# Recognition of a TF-B3 domain-containing protein by an antibody Fv

The starting design was an antibody Fv placed against a TF-B3 domain-containing protein from rosids. Every structure and binding outcome described here was computed, and none was measured.

Target sequence, possibly a single domain: MAIFSKILTKTDAEKRLSVPIKFLKSLPPFKSGHAVDFQAKDERGKVWTFQCSTRKKGRYKKPVLSKGWLAFANKKKLKVGDKIVFYKGRHQETEKPFYGVRVEREIKILGAVIGYMNP

Starting design: VH: EVQLVQSGAEVKKPGESLNISCKASGYSFTMHNIAWVRQLPGKGLEWMGIIYPGRLRTRYSPSFQGQVTISADKSISTAYLQWRSLKASDSAVYYCARNSLKISALDLWGRGTLVTVSS VL: QSVLTQPPSVSGAPGQRVTISCAGSSSNMGSRNGVYWYQQLPGTAPKLLIYGNDDRPSGVPDRFSGSKSGTSASLAITGLQAEDEADYYCQSRLDLFSTTQVFGTGTKVTVL

Predicted structure:
Amino acid sequence: MAIFSKILTKTDAEKRLSVPIKFLKSLPPFKSGHAVDFQAKDERGKVWTFQCSTRKKGRYKKPVLSKGWLAFANKKKLKVGDKIVFYKGRHQETEKPFYGVRVEREIKILGAVIGYMNP
Amino acid sequence: EVQLVQSGAEVKKPGESLNISCKASGYSFTMHNIAWVRQLPGKGLEWMGIIYPGRLRTRYSPSFQGQVTISADKSISTAYLQWRSLKASDSAVYYCARNSLKISALDLWGRGTLVTVSS
Amino acid sequence: QSVLTQPPSVSGAPGQRVTISCAGSSSNMGSRNGVYWYQQLPGTAPKLLIYGNDDRPSGVPDRFSGSKSGTSASLAITGLQAEDEADYYCQSRLDLFSTTQVFGTGTKVTVL
Repeated sequence: MAIFSKILTKTDAEKRLSVPIKFLKSLPPFKSGHAVDFQAKDERGKVWTFQCSTRKKGRYKKPVLSKGWLAFANKKKLKVGDKIVFYKGRHQETEKPFYGVRVEREIKILGAVIGYMNP
Repeated sequence: EVQLVQSGAEVKKPGESLNISCKASGYSFTMHNIAWVRQLPGKGLEWMGIIYPGRLRTRYSPSFQGQVTISADKSISTAYLQWRSLKASDSAVYYCARNSLKISALDLWGRGTLVTVSS
Repeated sequence: QSVLTQPPSVSGAPGQRVTISCAGSSSNMGSRNGVYWYQQLPGTAPKLLIYGNDDRPSGVPDRFSGSKSGTSASLAITGLQAEDEADYYCQSRLDLFSTTQVFGTGTKVTVL
């Protein structure tokens, strides 16, 4: 079940991932009042630990993934225009819930989109 | 030291029962899974099944369903592979291996238990 | 359970590059399946060599590299050394939500 998806901006690919406020409802409660760590499994079976924290920007809360995000972005060589998808899954054998993360990338030849891949 | 210690070599006759063990040390037994892998003489690796020690759930390869029993005892960090009635074709080396929940790989292996079943 | 096909053997001289293919199907090596590689030296237990298509555990030299394209994966060994003479197995999962797995048929690497 998808939680959210977005097309990455430059800041998302290079620094931190902005996430919608409704994503917070899918996470465990913030332990410190400002942040929570969670784990997500990628399509290759590797578990990544991300920290979701809230930042004030003017009078708005702006939730971001900061700690752990750059390691993921660098490993996946994320680019502007890549699509990030976060979802919930459940292990069939254990019934244990988990968060999933995947990246969808356009494949282009001479500027034309000819397909998509998952890095 | 992080390791899996397997019980020693066995020489058995057809029709006999057998229980071989795999003791984990140096890590939290319930934080990872234990898989069993068979290697027939001169042949490749065959995945037999897996146990999730935290919930004591098992899954078997279809080829091994009903042929063996995989179990674990959390109090002594030990997994087991059991036969009710051995066949000569069960002569093989049996490995236990930790299936890491972090990378979904068999990242720690026991040394193997040689089982010889002959008349 | 040998649904991943590997060549039975490959060989190379010291210092050369060898590659080992691992051919699967969309059901066991599609876009959402990771591929793992194991080295088994003669008379020893297997050892994890590559996980998640191309990641190396600590202690595995960078002359070992993995890749995956479509339903096929490859292990490359550069700078081939005598101690690389071993059997090599690929592995995949049946799907992301299951830990049921399958090994490849195995490849013996011979150093000439």

The prefixes H: and L: mark the antibody's heavy and light chains, and target residues carry no prefix. Numbering is sequential along each chain.

CDR-L2 met a basic patch, where L:Asp54 formed salt bridges with Arg44 and Lys75, and L:Asp55 with Lys75. CDR-H3 hydrogen-bonded to the strand backbone at Gly45 and Val47, while CDR-H2 and CDR-L3 converged on the loop residue Glu93. L:Arg32 paired with Glu43, and L:Phe97 rested against Tyr87, Gly89 and Phe98.

1. The first step combined L:S31Y and L:Y51R. The serine had grazed Asn118, and the framework tyrosine had no lasting target contact. Computed binding went down sharply, and the starting design remained the running best. The variant could not be placed reliably, and the sparse original contacts did not explain the loss.

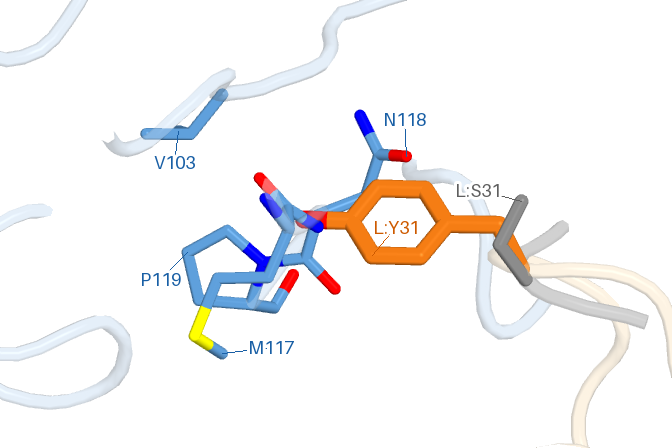
L:S31Y overlaid on the earlier pose near Met117, Asn118 and Pro119, with the old side chain gray, the new one orange and target residues blue. Here and below, any dashes link polar atoms that lie close in one sampled model; the description keeps to bonds found in a majority of the models.

2. H:L101I and H:K102N altered CDR-H3, where the leucine had brushed Lys41 and Val47 and the lysine had bonded to Val47, backbone to backbone. The variant was predicted to bind more tightly and became the running best. H:Asn102 kept that hydrogen bond, the H:Ile101 backbone gained one to Lys41, and L:Arg93 no longer lay near the like charge of Lys41. Better accommodation of Lys41 may have helped, though neither substitution was tested alone.

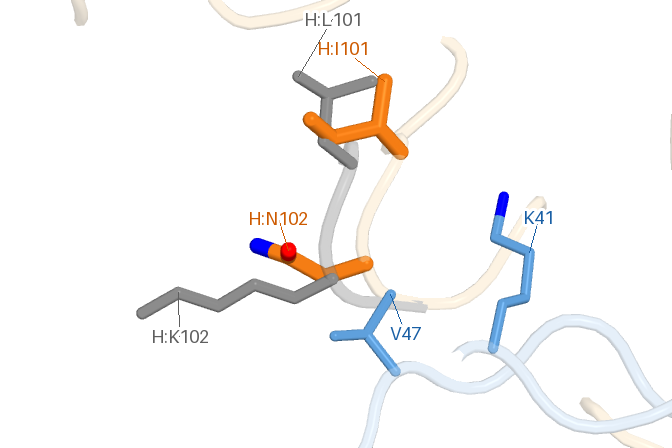
H:L101I and H:K102N beside Lys41 and Val47.

3. L:G52S replaced a glycine whose backbone bonded to Arg44, and L:L96P a leucine lying against Glu43. Computed binding went down, and both were discarded. The serine only skimmed Arg44 and Lys46, the proline made no stable contact, and contacts elsewhere with Glu93 and Asn118 disappeared. Either substitution could have loosened the fit.

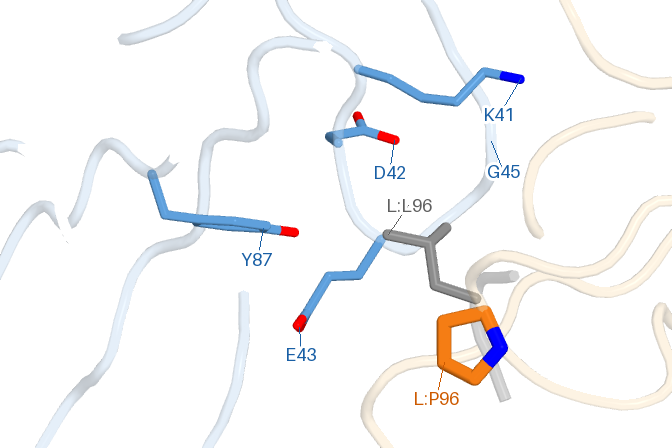
L:L96P with Lys41, Asp42, Glu43, Gly45 and Tyr87.

4. L:L96S alone exchanged the leucine on Glu43 for a small polar residue. This design was predicted to bind more weakly and was set aside. Serine found no lasting partner, and L:Phe97 lost its packing against Phe98, suggesting that the leucine had helped seat CDR-L3.

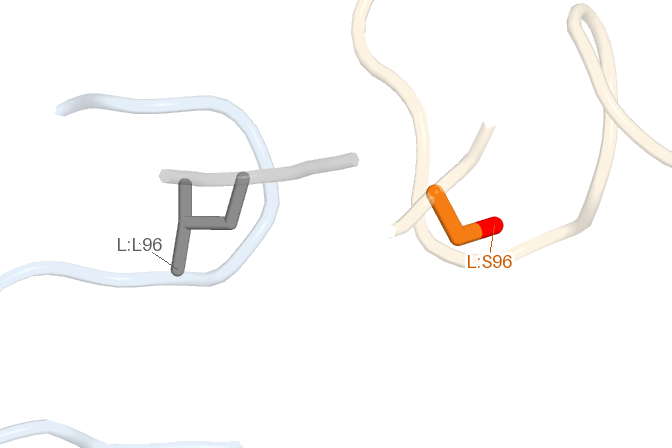
L:L96S, with the old binder overlaid on the new pose and no target residue near enough to draw.

5. L:L96S returned alongside H:I101Y, replacing the leucine on Glu43 and the isoleucine whose backbone bonded to Lys41. Computed binding went up, and both entered the running best. H:Tyr101 kept the backbone bond, lay against Val47 and His91, and hydrogen-bonded to His91, while L:Ser96 again lacked a partner. Since the serine alone had been unfavorable, the gain probably came from tyrosine, which offers both a broad ring and a polar hydroxyl.

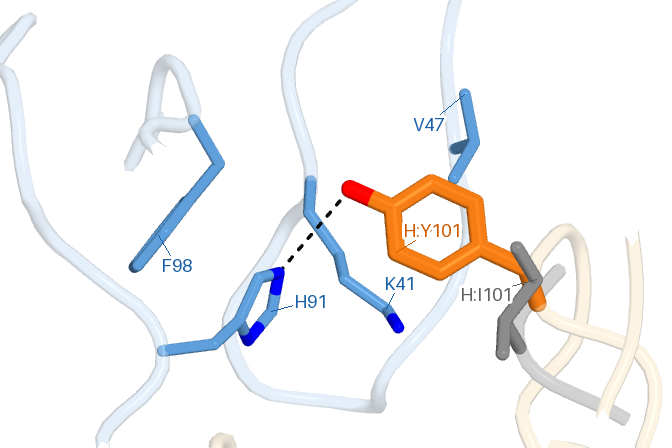
H:I101Y among Lys41, Val47, His91 and Phe98.

6. L:R93W put tryptophan in place of a CDR-L3 arginine that had only glancing contact with Gly45. Predicted to bind much more weakly, the variant was dropped. No dependable complex emerged; the rigid indole may have been too bulky for a space that suited flexible arginine.

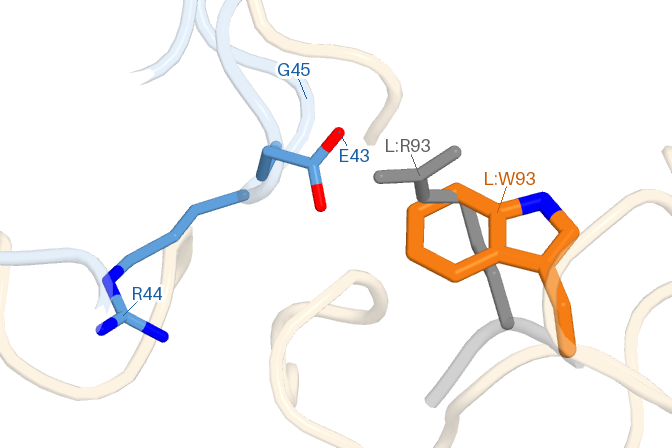
L:R93W near Glu43, Arg44 and Gly45.

7. L:G34V added a branched side chain in CDR-L1, where glycine had lightly touched Glu43 and Arg44. Computed binding went up greatly, giving a new running best. Valine settled against Arg44, plausibly covering the aliphatic part of its side chain. L:Arg32 also left the like charge of Arg102, and these changes apparently outweighed the loss of its packing on Glu43 and of a hydrogen bond from L:Tyr36 to Arg44.

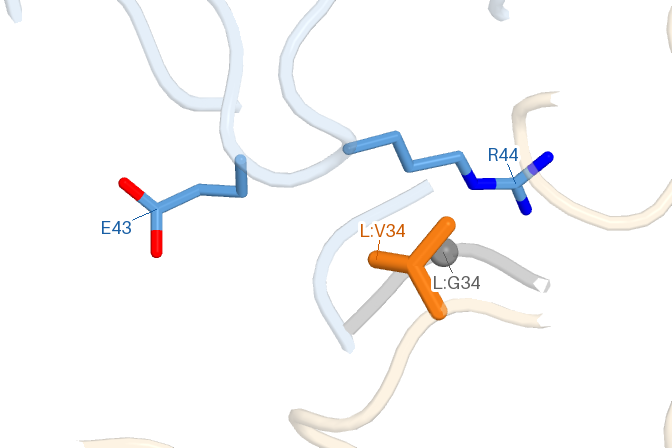
L:G34V beside Glu43 and Arg44.

8. H:Y52H and H:R55A changed CDR-H2, where the tyrosine had rested on Glu93 and Thr94 and the arginine had grazed Thr94. Computed binding went down, so neither was kept. Histidine met the same two residues and alanine lay against Thr94, but L:Thr99 lost its hydrogen bond to Glu93. That loss, or the smaller ring, may have been responsible.

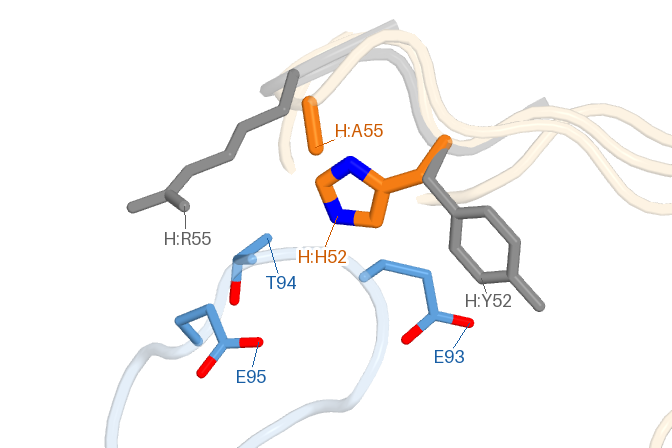
H:Y52H and H:R55A with Glu93, Thr94 and Glu95.

9. L:G52Y and L:D54E enlarged the glycine bonded to Arg44 and the aspartate bridging Arg44 and Lys75. The resulting design was predicted to bind far more weakly and was rejected. Its position on the target was uncertain. Because glutamate preserved the charge, crowding or altered salt-bridge geometry seemed the likelier cause.

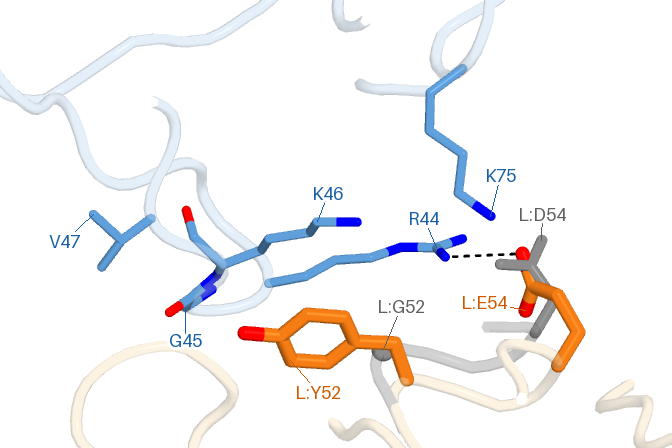
L:G52Y and L:D54E near Arg44, Lys46 and Lys75.

10. H:I103S shortened a residue that had brushed Gly45 and Lys46, while L:D55N neutralized a salt-bridge partner of Lys75. Computed binding went down steeply, leaving the running best unchanged. No convincing arrangement was found. Removing the charge was a plausible cause, although the isoleucine might also have supported CDR-H3.

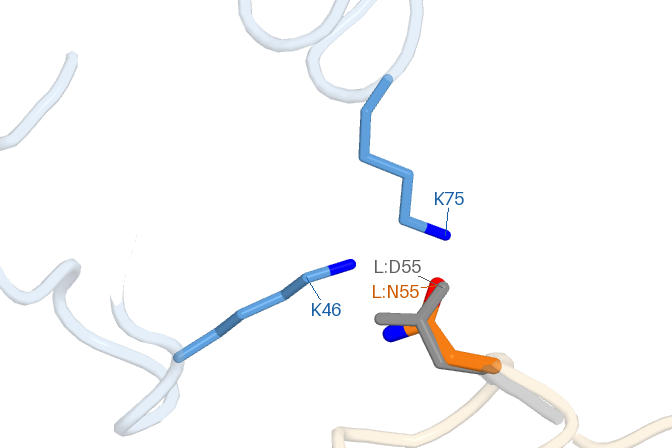
L:D55N overlaid on the earlier pose beside Lys46 and Lys75.

11. L:D95N and L:F97L replaced an aspartate without stable target contact and a phenylalanine that by then only skimmed Gln92. Computed binding stayed about level, and the pair was not adopted. Neither new residue engaged the target, suggesting that this part of CDR-L3 contributed little at this stage.

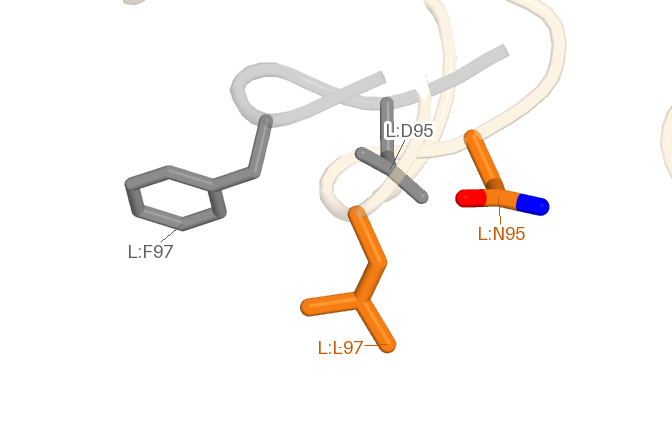
L:D95N and L:F97L, with no target residue near enough to draw.

12. L:Y51T and L:G52L changed neighbors that had, respectively, grazed Lys46 and bonded to Arg44. The variant was predicted to bind much more weakly and was abandoned. It had no well-defined placement. Leucine may have obstructed the backbone's approach to Arg44, but loss of the framework tyrosine could also have mattered, as in step 1.

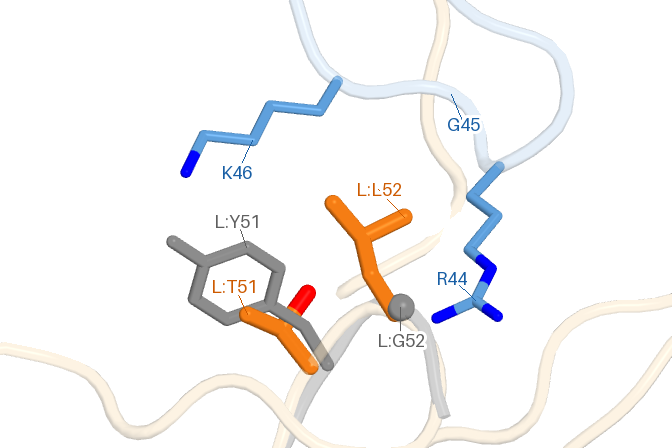
L:Y51T and L:G52L overlaid on the earlier pose near Arg44, Gly45 and Lys46.

13. H:N102S and L:G52N altered two residues that hydrogen-bonded through their backbones, to Val47 and Arg44 respectively. Computed binding went down markedly, and neither was retained. The complex could not be modelled with confidence. All four replacements of L:Gly52 had now accompanied losses, hinting at a need for glycine's small size or conformational freedom, though none was tested alone.

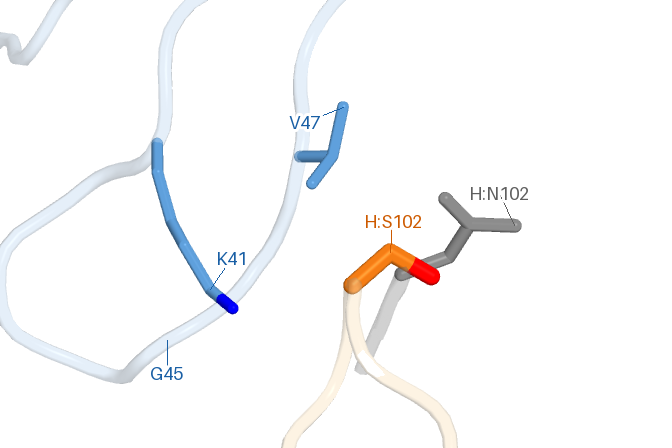
H:N102S overlaid on the earlier pose with Lys41, Gly45 and Val47.

14. H:Y52R and H:R57F replaced the tyrosine on Glu93 and Thr94 and an arginine bonded to the Glu93 backbone. The design was predicted to bind more weakly, and the running best stood. H:Arg52 merely brushed His91, H:Phe57 leaned on Glu93 without the hydrogen bond, and H:Arg59 lost its salt bridge to Glu93. The new packing apparently could not repay those losses.

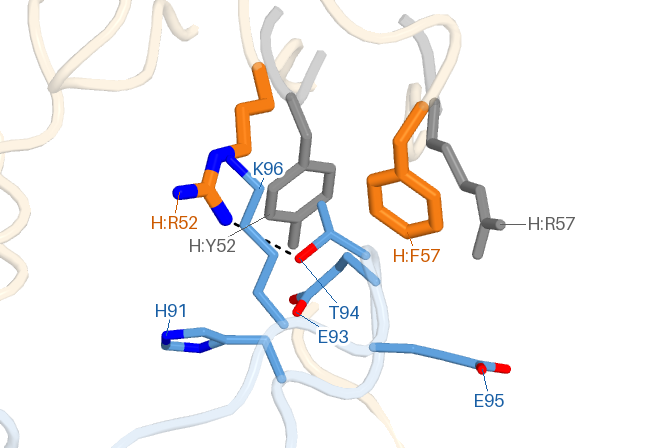
H:Y52R and H:R57F near His91, Glu93 and Thr94.

15. L:T99P replaced a threonine that both lay against Glu93 and hydrogen-bonded to it. Computed binding was essentially unchanged, and threonine stayed. Proline preserved the packing without the bond, while H:Arg59 gained packing against Glu93, perhaps in compensation.

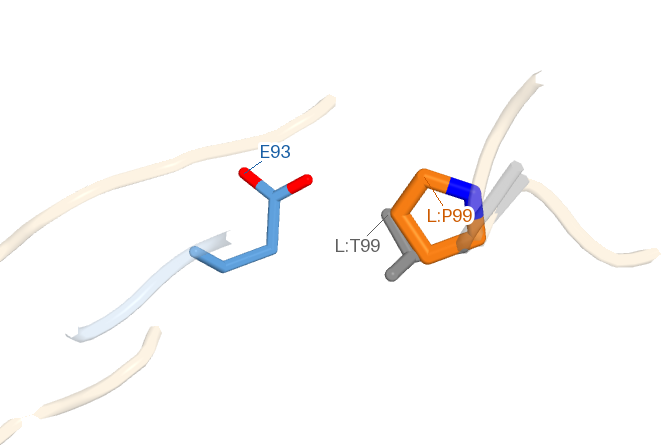
L:T99P beside Glu93.

16. H:Y101T and L:D54W replaced the tyrosine engaging Lys41, Val47 and His91 and the aspartate paired with Arg44 and Lys75. Computed binding went down heavily, and both were discarded. No trustworthy pose resulted. Threonine lacks the ring's reach and tryptophan cannot form salt bridges, so either could have contributed.

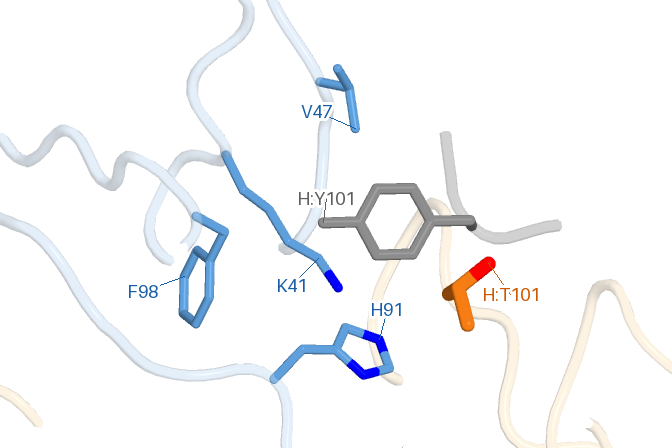
H:Y101T among Lys41, Val47, His91 and Phe98.

The overall best was the design from step 7, carrying H:L101Y, H:K102N, L:G34V and L:L96S relative to the start. It was predicted to bind far more tightly than the starting design, through a confidently modelled interface.

Final design: VH: EVQLVQSGAEVKKPGESLNISCKASGYSFTMHNIAWVRQLPGKGLEWMGIIYPGRLRTRYSPSFQGQVTISADKSISTAYLQWRSLKASDSAVYYCARNSYNISALDLWGRGTLVTVSS VL: QSVLTQPPSVSGAPGQRVTISCAGSSSNMGSRNVVYWYQQLPGTAPKLLIYGNDDRPSGVPDRFSGSKSGTSASLAITGLQAEDEADYYCQSRLDSFSTTQVFGTGTKVTVL

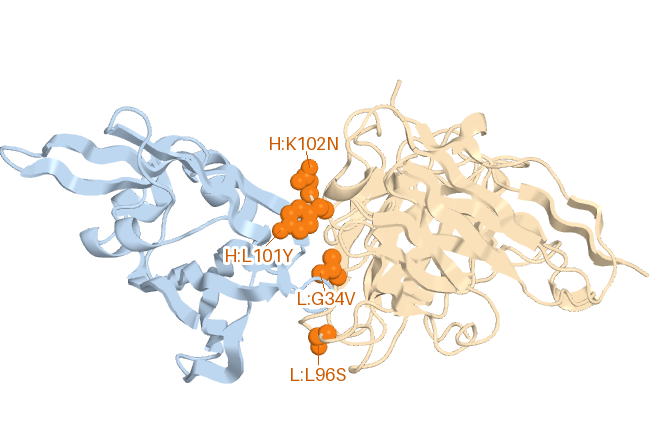
The final complex, with the target pale blue, the binder pale orange and side chains that differ from the start as orange spheres.

The predictions favored a binder that engaged three regions. Around Arg44 and Lys75, they favored short acidic side chains at L:Asp54 and L:Asp55, compact nonpolar packing from L:Val34, and no side chain at L:Gly52. At Lys41, Val47 and His91, they favored the hydrogen-bonding aromatic H:Tyr101, supported by backbone pairing from H:Asn102 and by the small polar H:Ser104, which bonded to Lys41 and Gly45. At Glu93, they favored the ring of H:Tyr52 with the basic H:Arg57 and H:Arg59, while tolerating replacement of L:Asp95, L:Phe97 and L:Thr99. They argued against tryptophan in place of L:Arg93 and, on the evidence of paired substitutions only, against enlarging L:Gly52, replacing L:Tyr51 or altering either CDR-L2 aspartate.